# A nanobody against a mitochondrial inner membrane protease subunit

The surface this nanobody covers combines short strands with neighboring loops, mixing hydrophobic side chains, exposed backbone and positive charges. It belongs to a mitochondrial inner membrane protease subunit from Tylenchoidea.

Target: MQKSKIFLRRAIHATGIFCTCTAFFDLIGCPMSISGISMLPTLIPGDVVWISKIFSKPATGDIFVFTAPPDPTKNHIKRIVALEGDTARTKQGGRVLVPKNHIWVVSDNAKCPTVLDSRAYGPVNCGLIVGKATCLIWPPSRWSILKDRRNDEKAQIL

Starting binder: QVQLQESGGGLVQPGGSLRLSCAASGRIFSSYLMSWFRQAPGKEREFVATAELSDGDKFYADSVQGRFTVSRDNAKNTVYLQMNSLKPEDTAVYYCAIHEEEDDDNGPFYWGQGTQVTVSS

Here is the predicted structure of the unmutated complex.
């Protein structure tokens, strides 16, 4: 009789803890491991970054995670190099005015022919944003804050 | 699951050559890339070269361009790194990696255990 009330209370508390933890990672931030080479040398495969889901409006130099435009089952992590109202260049040399509520993103490893970013798929709608990469949290030897990088020369051809 | 085995490291004099091998086993898709990284003592791991398994496109870090050549044997799922004109600055543990072309936070990524390359007189 009393055992069923104790079990129910513990089950409710365990469920509450699980739901609180799940909500934290959905709303506040989460870790993300890096598996690609597009952000070399800034991010090395095996790094873990903290992705903040609370961030001020996107700015040039920020590193963002977003749903990959070519494949919505995947995420990309790239650096913002242009914002709405800016003009950016495609791989083919065409000019694109970045639309309202869009960002133009480029890989830090920009010379690698296998990387895919806005130079190939165009501006990214802000609705695709998952979060902002703010710091390296693993491995301990690479703990750091991800700061703005000079990237104007990579982005500005014409 | 993919496993990687590097071999071919060793001691060599400046100006010498060395050929590293990386054999991959397990489930390998044609969309995978094989890459070489290196890590010198007290430094961060750095990219060296990458080759596509399906198309043969190759990309090199500026520090090794013209001296290193990546190649592969698709029948053996093996990639090679031919290192020529070696300098003491090339001394490091060399790691093989296999991964997909796109950056995917859930994509497969596998490291080898590394092979030591030492360039000294």
């Amino acid at each position: 009789m009393q055992k069923s009330k104790i079990f129910l209370r513990r089950a409710i508390h365990a469920t509450g803890i699980f739901c609180t933890c799940t909500a934290f990672f959905d709303l506040i931030g989460c870790p993300m491991s890096i598996s690609g080479i597009s952000m070399l040398p800034t991010l090395i495969p095996g790094d873990v970054v903290w992705i903040s889901k609370i961030f001020s409006k996107p700015a040039t130099g920020d590193i963002f995670v977003f749903t990959a435009p070519p494949d919505p089952t995947k995420n990309h992590i790239k650096r913002i190099v242009a914002l709405e109202g800016d003009t950016a260049r495609t791989k083919q040399g065409g000019r694109v005015l970045v639309p309202k509520n869009h960002i133009w993103v480029v890989s830090d490893n920009a010379k690698c022919p296998t990387v895919l970013d806005s130079r190939a798929y165009g501006p990214v709608n802000c609705g695709l944003i998952v979060g902002k990469a703010t710091c390296l949290i693993w491995p301990p030897s690479r703990w750091s804050i991800l700061k703005d990088r000079r990237n104007d020369e990579k982005a500005q051809i014409l | 699951q993919v496993q990687l085995q590097e071999s071919g490291g060793g001691l060599v004099q400046p100006g010498g050559s060395l050929r590293l091998s990386c054999a991959a086993s397990g489930r390998i898709f044609s969309s995978y890339l094989m890459s070489w990284f290196r890590q010198a003592p007290g430094k961060e791991r750095e990219f060296v070269a990458t080759a596509e398994l399906s198309d043969g496109d190759k990309f090199y870090a500026d520090s090794v361009q013209g001296r290193f050549t990546v190649s592969r044997d698709n029948a053996k799922n093996t990639v090679y790194l031919q290192m020529n004109s070696l300098k003491p600055e090339d001394t490091a543990v060399y790691y093989c990696a296999i991964h997909e072309e796109e950056d995917d936070d859930n994509g497969p990524f596998y490291w080898g255990q590394g092979t030591q390359v030492t360039v000294s007189s």

Numbering runs sequentially along each chain, with no antibody scheme. At the start, the binder's framework covers target Leu40, Pro45 and Arg142, its CDR2 loop meets Ile37 and the stretch from Asn109 to Thr114, and CDR3 reaches Met32, Ser35, Ser38, Lys74 and Lys78. All structures and binding changes here are computed predictions, not measurements.

## Trial 1: E101H

Binder Glu101, in CDR3, rests against target Thr114. After E101H, predicted affinity is on a par with the starting design, which remains the working design. Histidine finds no lasting contact, so the original one seems dispensable.

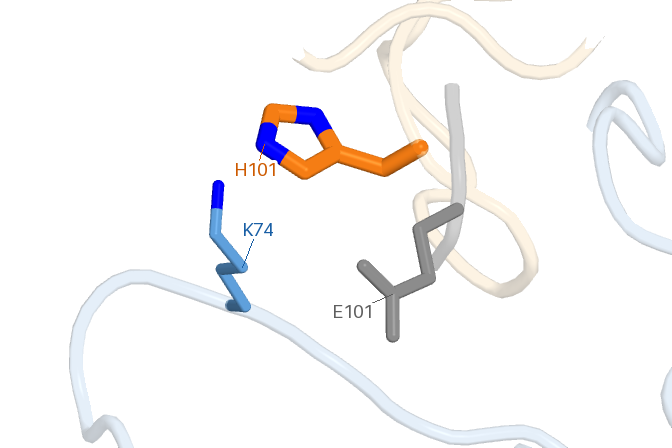
E101H near target Lys74, with the old binder laid onto the new pose (old side chain gray, new one orange, target residues blue). In every panel, a dashed line is a polar contact in that particular model; the text counts only contacts that most of the models share.

## Trial 2: H99Q

Binder His99, at the base of CDR3, only grazes target Ser35 and Ile37. With glutamine, predicted binding goes up, and H99Q joins the working design. Gln99 settles against Ser35, perhaps because a flexible polar chain fits there more easily than a ring.

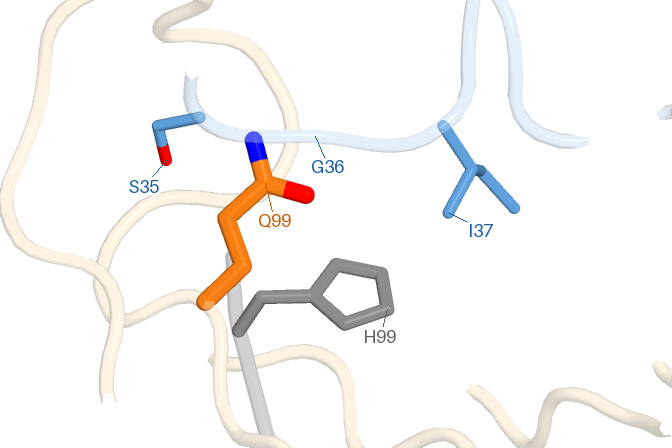
H99Q with target Ser35, Gly36 and Ile37.

## Trial 3: D103N

Binder Asp103, in CDR3, now has a backbone hydrogen bond with target His76. In the model, D103N makes no real difference to binding, and it is dropped. Asparagine keeps the bond and adds contact with target Leu116, suggesting that the charge matters little here.

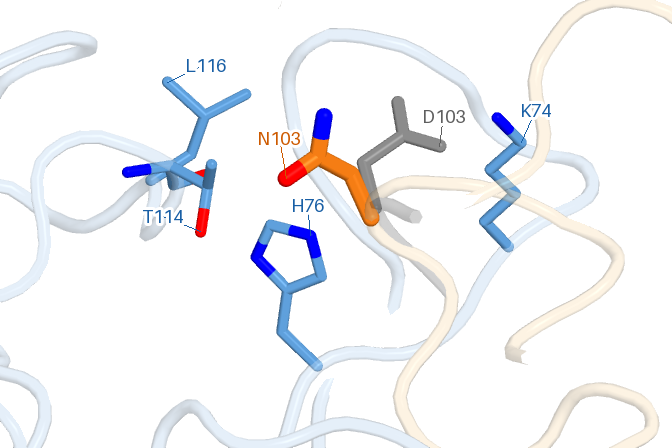
D103N with target Lys74, His76, Thr114 and Leu116.

## Trial 4: E52K

Binder Glu52, in CDR2, lies against target Thr114. The predicted grip of the E52K variant loosens, so glutamate stays. Lysine touches the same threonine, leaving the loss unexplained by contacts.

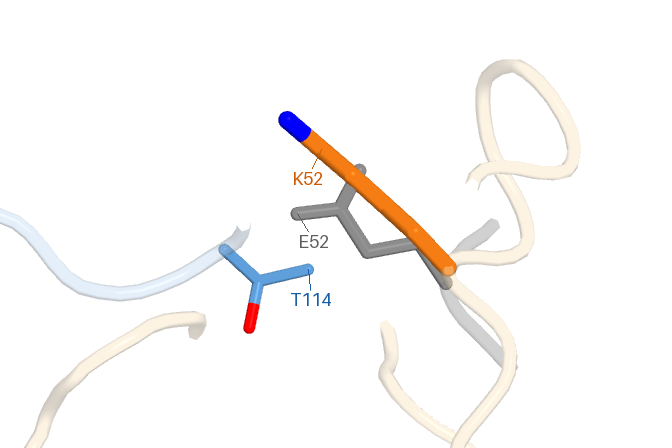
E52K beside target Thr114.

## Trial 5: G107D

Binder Gly107, in CDR3, makes a backbone hydrogen bond with target Ser35. With G107D, computed binding deteriorates sharply, and the change is discarded. The variant cannot be placed reliably on the target. The loop may need glycine's small size or unusual backbone freedom.

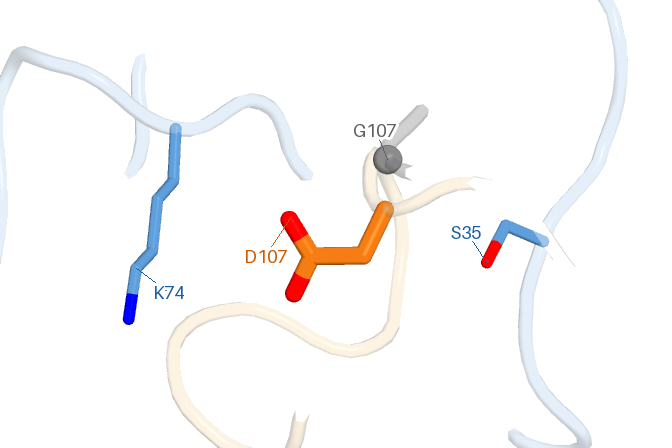
G107D laid onto the earlier design's pose, with target Ser35 and Lys74.

## Trial 6: D105T

Binder Asp105, in CDR3, now occupies a polar site on the target. It hydrogen-bonds with Ser35, Ser38, Asn75 and the Ile77 backbone, lies against His76, and forms a salt bridge with Lys78. After D105T, the binder shows a predicted gain in affinity, and the change is kept.

Threonine trades the salt bridge for contact with target Met32, Val65 and Ile77, while hydrogen-bonding with Ser35 and Asn75. Its methyl and hydroxyl groups plausibly suit this partly hydrophobic patch. Elsewhere, binder Gln99 gains a hydrogen bond to the Ser35 backbone and Glu100 a salt bridge with target Lys74, while Leu33, Asp103 and Asp104 each lose a contact. The whole loop appears to resettle.

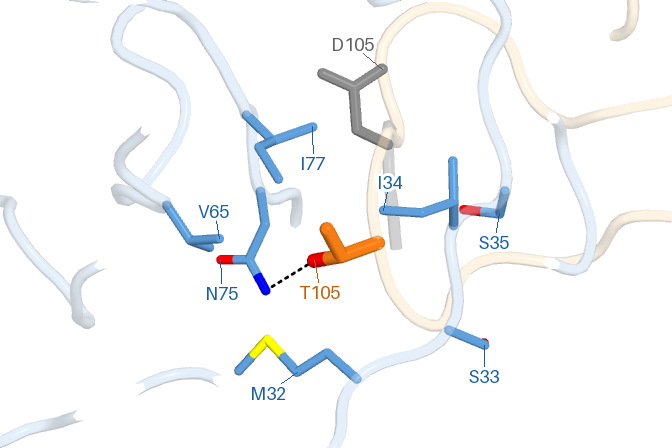
D105T with target Met32, Ser35, Val65, Asn75 and Ile77.

## Trial 7: E52Y/T105I

Binder Glu52 touches target Thr114, and Thr105 sits against Met32, Val65 and Ile77, hydrogen-bonded to Ser35 and Asn75. The pair brings a large predicted regression, and neither change is kept.

Tyr52 adds contact with target Cys112 and a hydrogen bond to Thr114. Ile105 reaches target Ile34 but lacks the hydroxyl to bond with Asn75. Binder Glu102 also loses hydrogen bonds to target His76 and Leu116. Those polar losses may outweigh the extra packing, though neither change can be blamed alone.

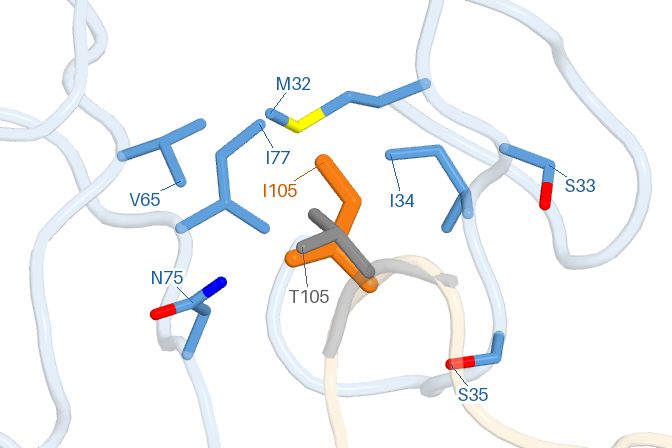
T105I with target Met32, Ile34, Val65, Asn75 and Ile77.

## Trial 8: E101R

Binder Glu101 now has a backbone hydrogen bond with target Lys74. The modelled grip of E101R neither tightens nor loosens, so the working design stands. Arginine keeps that bond, although binder Glu102 loses its bond to target Leu116. As with histidine, the side chain at 101 seems to matter little.

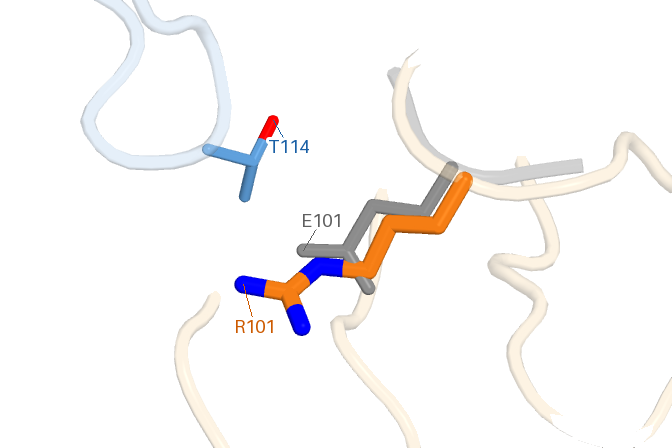
E101R near target Thr114.

## Trial 9: D103W

Binder Asp103 now lies against target Lys74 and has a backbone hydrogen bond with Ser35. With D103W, predicted binding declines, and the change is set aside. Tryptophan keeps the Lys74 contact but loses the bond, and binder Glu100, Glu102 and Thr105 each give up a contact. In this setting, the large ring may disturb the loop.

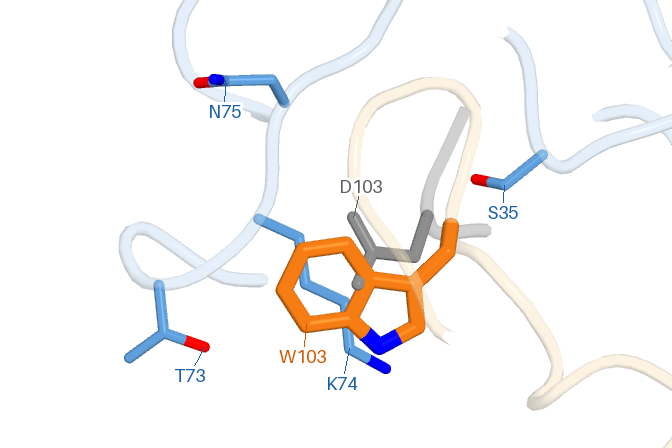
D103W with target Ser35, Thr73, Lys74 and Asn75.

## Trial 10: G107Y

Binder Gly107 still has its backbone bond with target Ser35. After G107Y, the model shows a large loss in affinity, so glycine stays. Tyrosine only brushes Ser35, and binder Glu102 loses its bond to target Leu116, though Leu33 regains target Ile37. Two very different replacements now suggest that position 107 has little room for a side chain.

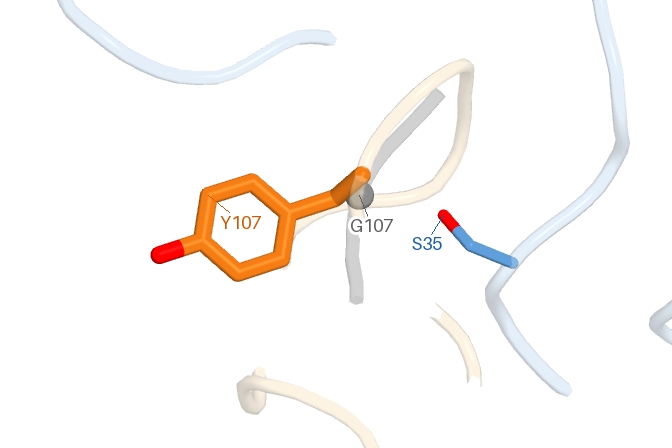
G107Y beside target Ser35.

## Trial 11: F59L/E102I

Binder Phe59, in CDR2, covers target Lys111, Cys112 and Pro113. Glu102, in CDR3, touches target Val115 and hydrogen-bonds with His76 and the Leu116 backbone. With both replaced, predicted binding falls steeply, and the pair is dropped.

The smaller Leu59 misses Pro113. Ile102 moves toward target Ile37, Ser38 and Cys112, and the Lys74 salt bridge passes from binder Glu100 to Glu101. Either the lost ring or the rearranged loop could be responsible.

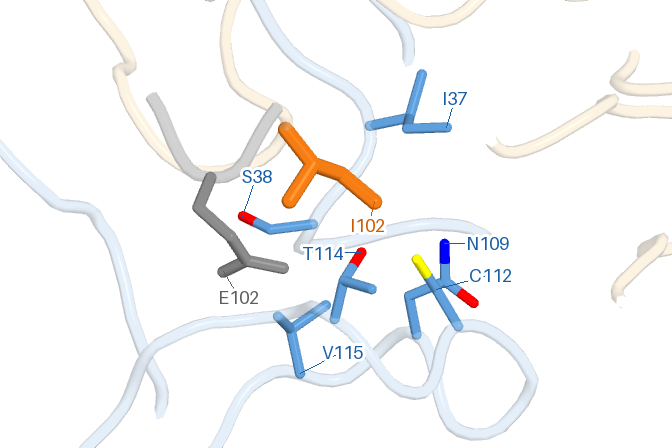
E102I, with the old binder laid onto the new pose, among target Ile37, Ser38, Cys112 and Val115.

## Trial 12: D103W/F109L

Binder Asp103 contacts target Ser35 and Lys74, while Phe109, late in CDR3, rests on Ser35 and Pro45. Together the changes give a predicted improvement, and both enter the working design.

Leu109 keeps the same partners, and Trp103 now holds both Lys74 and the Ser35 backbone bond, although binder Glu102 and Thr105 lose hydrogen bonds. Only F109L separates this variant from trial 9, so leucine helps when tryptophan is present, perhaps by giving the loop room. Its effect alone is untested.

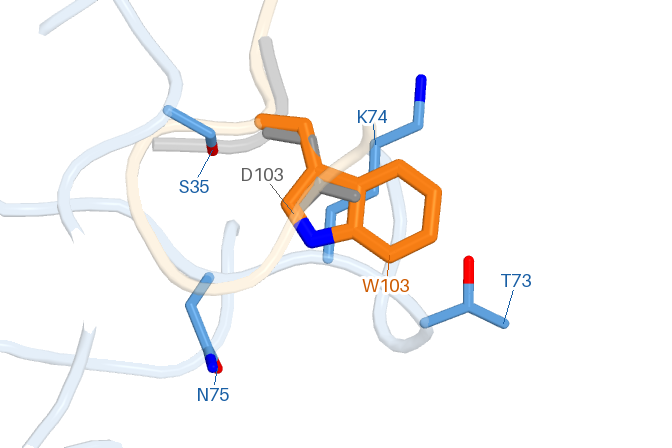
D103W with target Ser35, Thr73, Lys74 and Asn75.

## Trial 13: D104Q

Binder Asp104 now fills the polar site once held by Asp105. It hydrogen-bonds with target Ser35, Gly36, Ser38, Asn75 and the Ile77 backbone, and forms the Lys78 salt bridge. The predicted grip of D104Q loosens greatly, so aspartate stays. No dependable pose emerges, probably because the longer, neutral glutamine cannot reproduce this network.

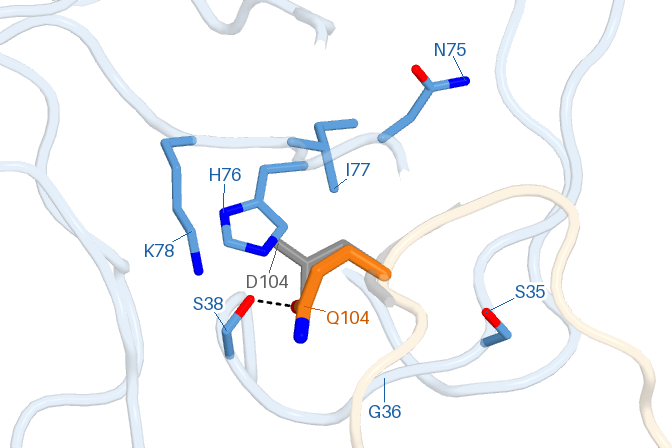
D104Q with target Ser35, Ser38, Asn75, Ile77 and Lys78.

## Trial 14: D104K/N106D

Binder Asp104 holds that same network, while its CDR3 neighbor Asn106 touches target Met32 and hydrogen-bonds with the backbone and side chain of Ser33. Computed binding deteriorates severely, and both changes are discarded.

The variant's placement is uncertain. Lys104 would bring like charge toward target Lys78, and Asp106 gives up a side-chain hydrogen-bond donor, but their effects cannot be separated.

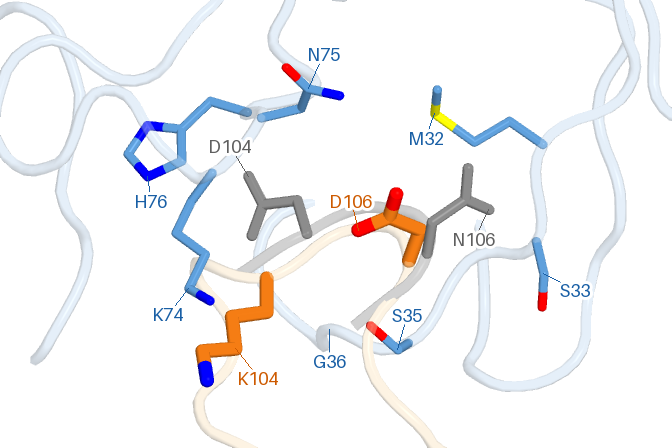
D104K/N106D with target Met32, Ser33, Ser35, Asn75 and His76.

## Trial 15: E52K

Binder Glu52 still touches target Thr114, now with a different CDR3 alongside. After E52K, predicted affinity matches the working design, and the change is not kept. Lysine again preserves the contact. Its cost in trial 4 apparently depends on the surrounding sequence.

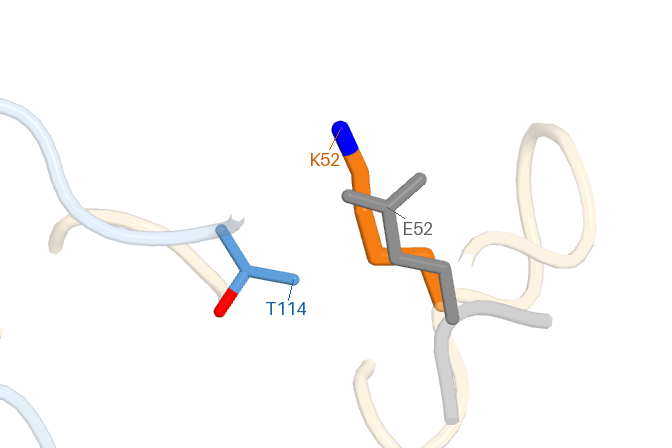
E52K beside target Thr114.

## Trial 16: K58T

Binder Lys58, in CDR2, just skims target Pro113. With K58T, predicted binding stays put, as does the working design. Threonine is equally remote, consistent with a position at the interface's edge.

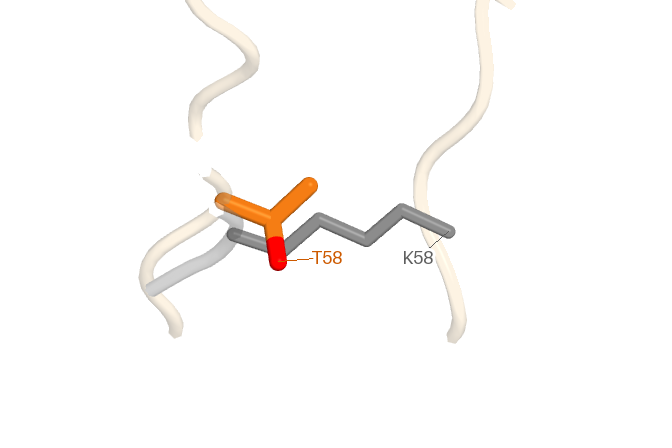
K58T, with no target residue close enough to draw.

## Trial 17: T105D

Binder Thr105 now rests against target Met32 and Ile77. Restoring aspartate brings a large predicted regression, so threonine stays.

Asp105 reclaims the polar site, including the Lys78 salt bridge. Binder Gln99 and Trp103 gain contacts, but Glu52 loses target Thr114, Phe59 loses Pro113, and Glu100 loses its Lys74 salt bridge. Adjacent aspartates may compete for one site, shifting the loop by a residue at the expense of other contacts.

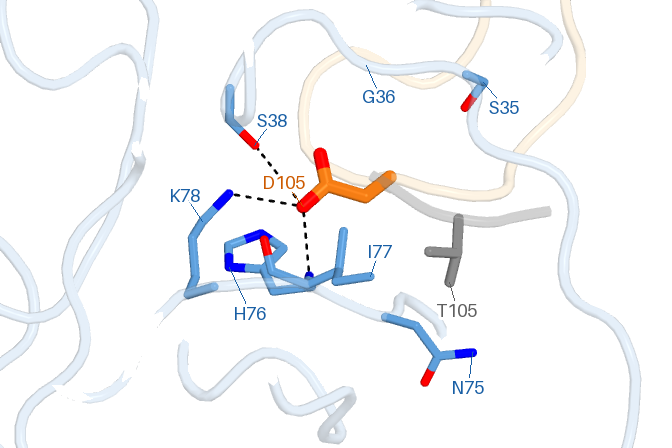
T105D with target Ser35, Ser38, Asn75, Ile77 and Lys78.

## Trial 18: L33Y

Binder Leu33, in CDR1, touches target Ile37 and Thr114. The modelled grip of L33Y slackens markedly, and leucine stays. No trustworthy pose is found, possibly because tyrosine is too bulky for this space.

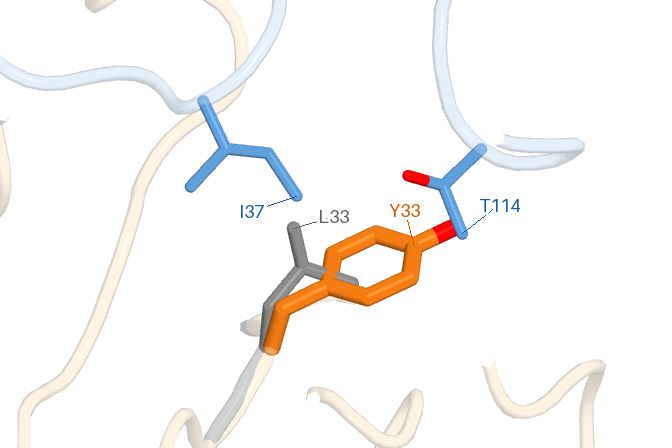
L33Y laid onto the earlier design's pose, with target Ile37 and Thr114.

## The final design

The best design, from trial 12, carries H99Q/D103W/D105T/F109L. It is predicted to bind far better than the start, with a confidently modelled interface.

Final binder: QVQLQESGGGLVQPGGSLRLSCAASGRIFSSYLMSWFRQAPGKEREFVATAELSDGDKFYADSVQGRFTVSRDNAKNTVYLQMNSLKPEDTAVYYCAIQEEEWDTNGPLYWGQGTQVTVSS

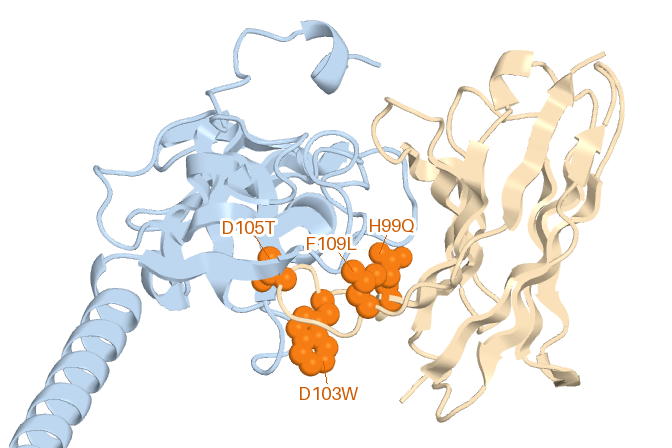
The final complex, with the target pale blue, the binder pale orange and the changed side chains as orange spheres.

## What this target wants from a binder

The predictions favor a CDR3 anchored by Asp104 between target Ser38 and Lys78, with threonine at 105 against Met32 and Ile77. Around that anchor, they favor Gln99 and Gly107 beside target Ser35, and Trp103 against Lys74 when paired with Leu109. Binder Glu100 adds a salt bridge to Lys74, and Asn106 bonds with target Ser33.

Outside CDR3, the favored design keeps Leu33 on target Ile37 and Phe59 over Lys111 to Pro113. Its framework contacts with target Leu40, Pro45 and Arg142 persist but are untested. Binder positions 58 and 101 look tolerant.

The predictions argue against replacing Asp104, placing a second aspartate at 105, adding a side chain at 107, or putting a large ring at 33.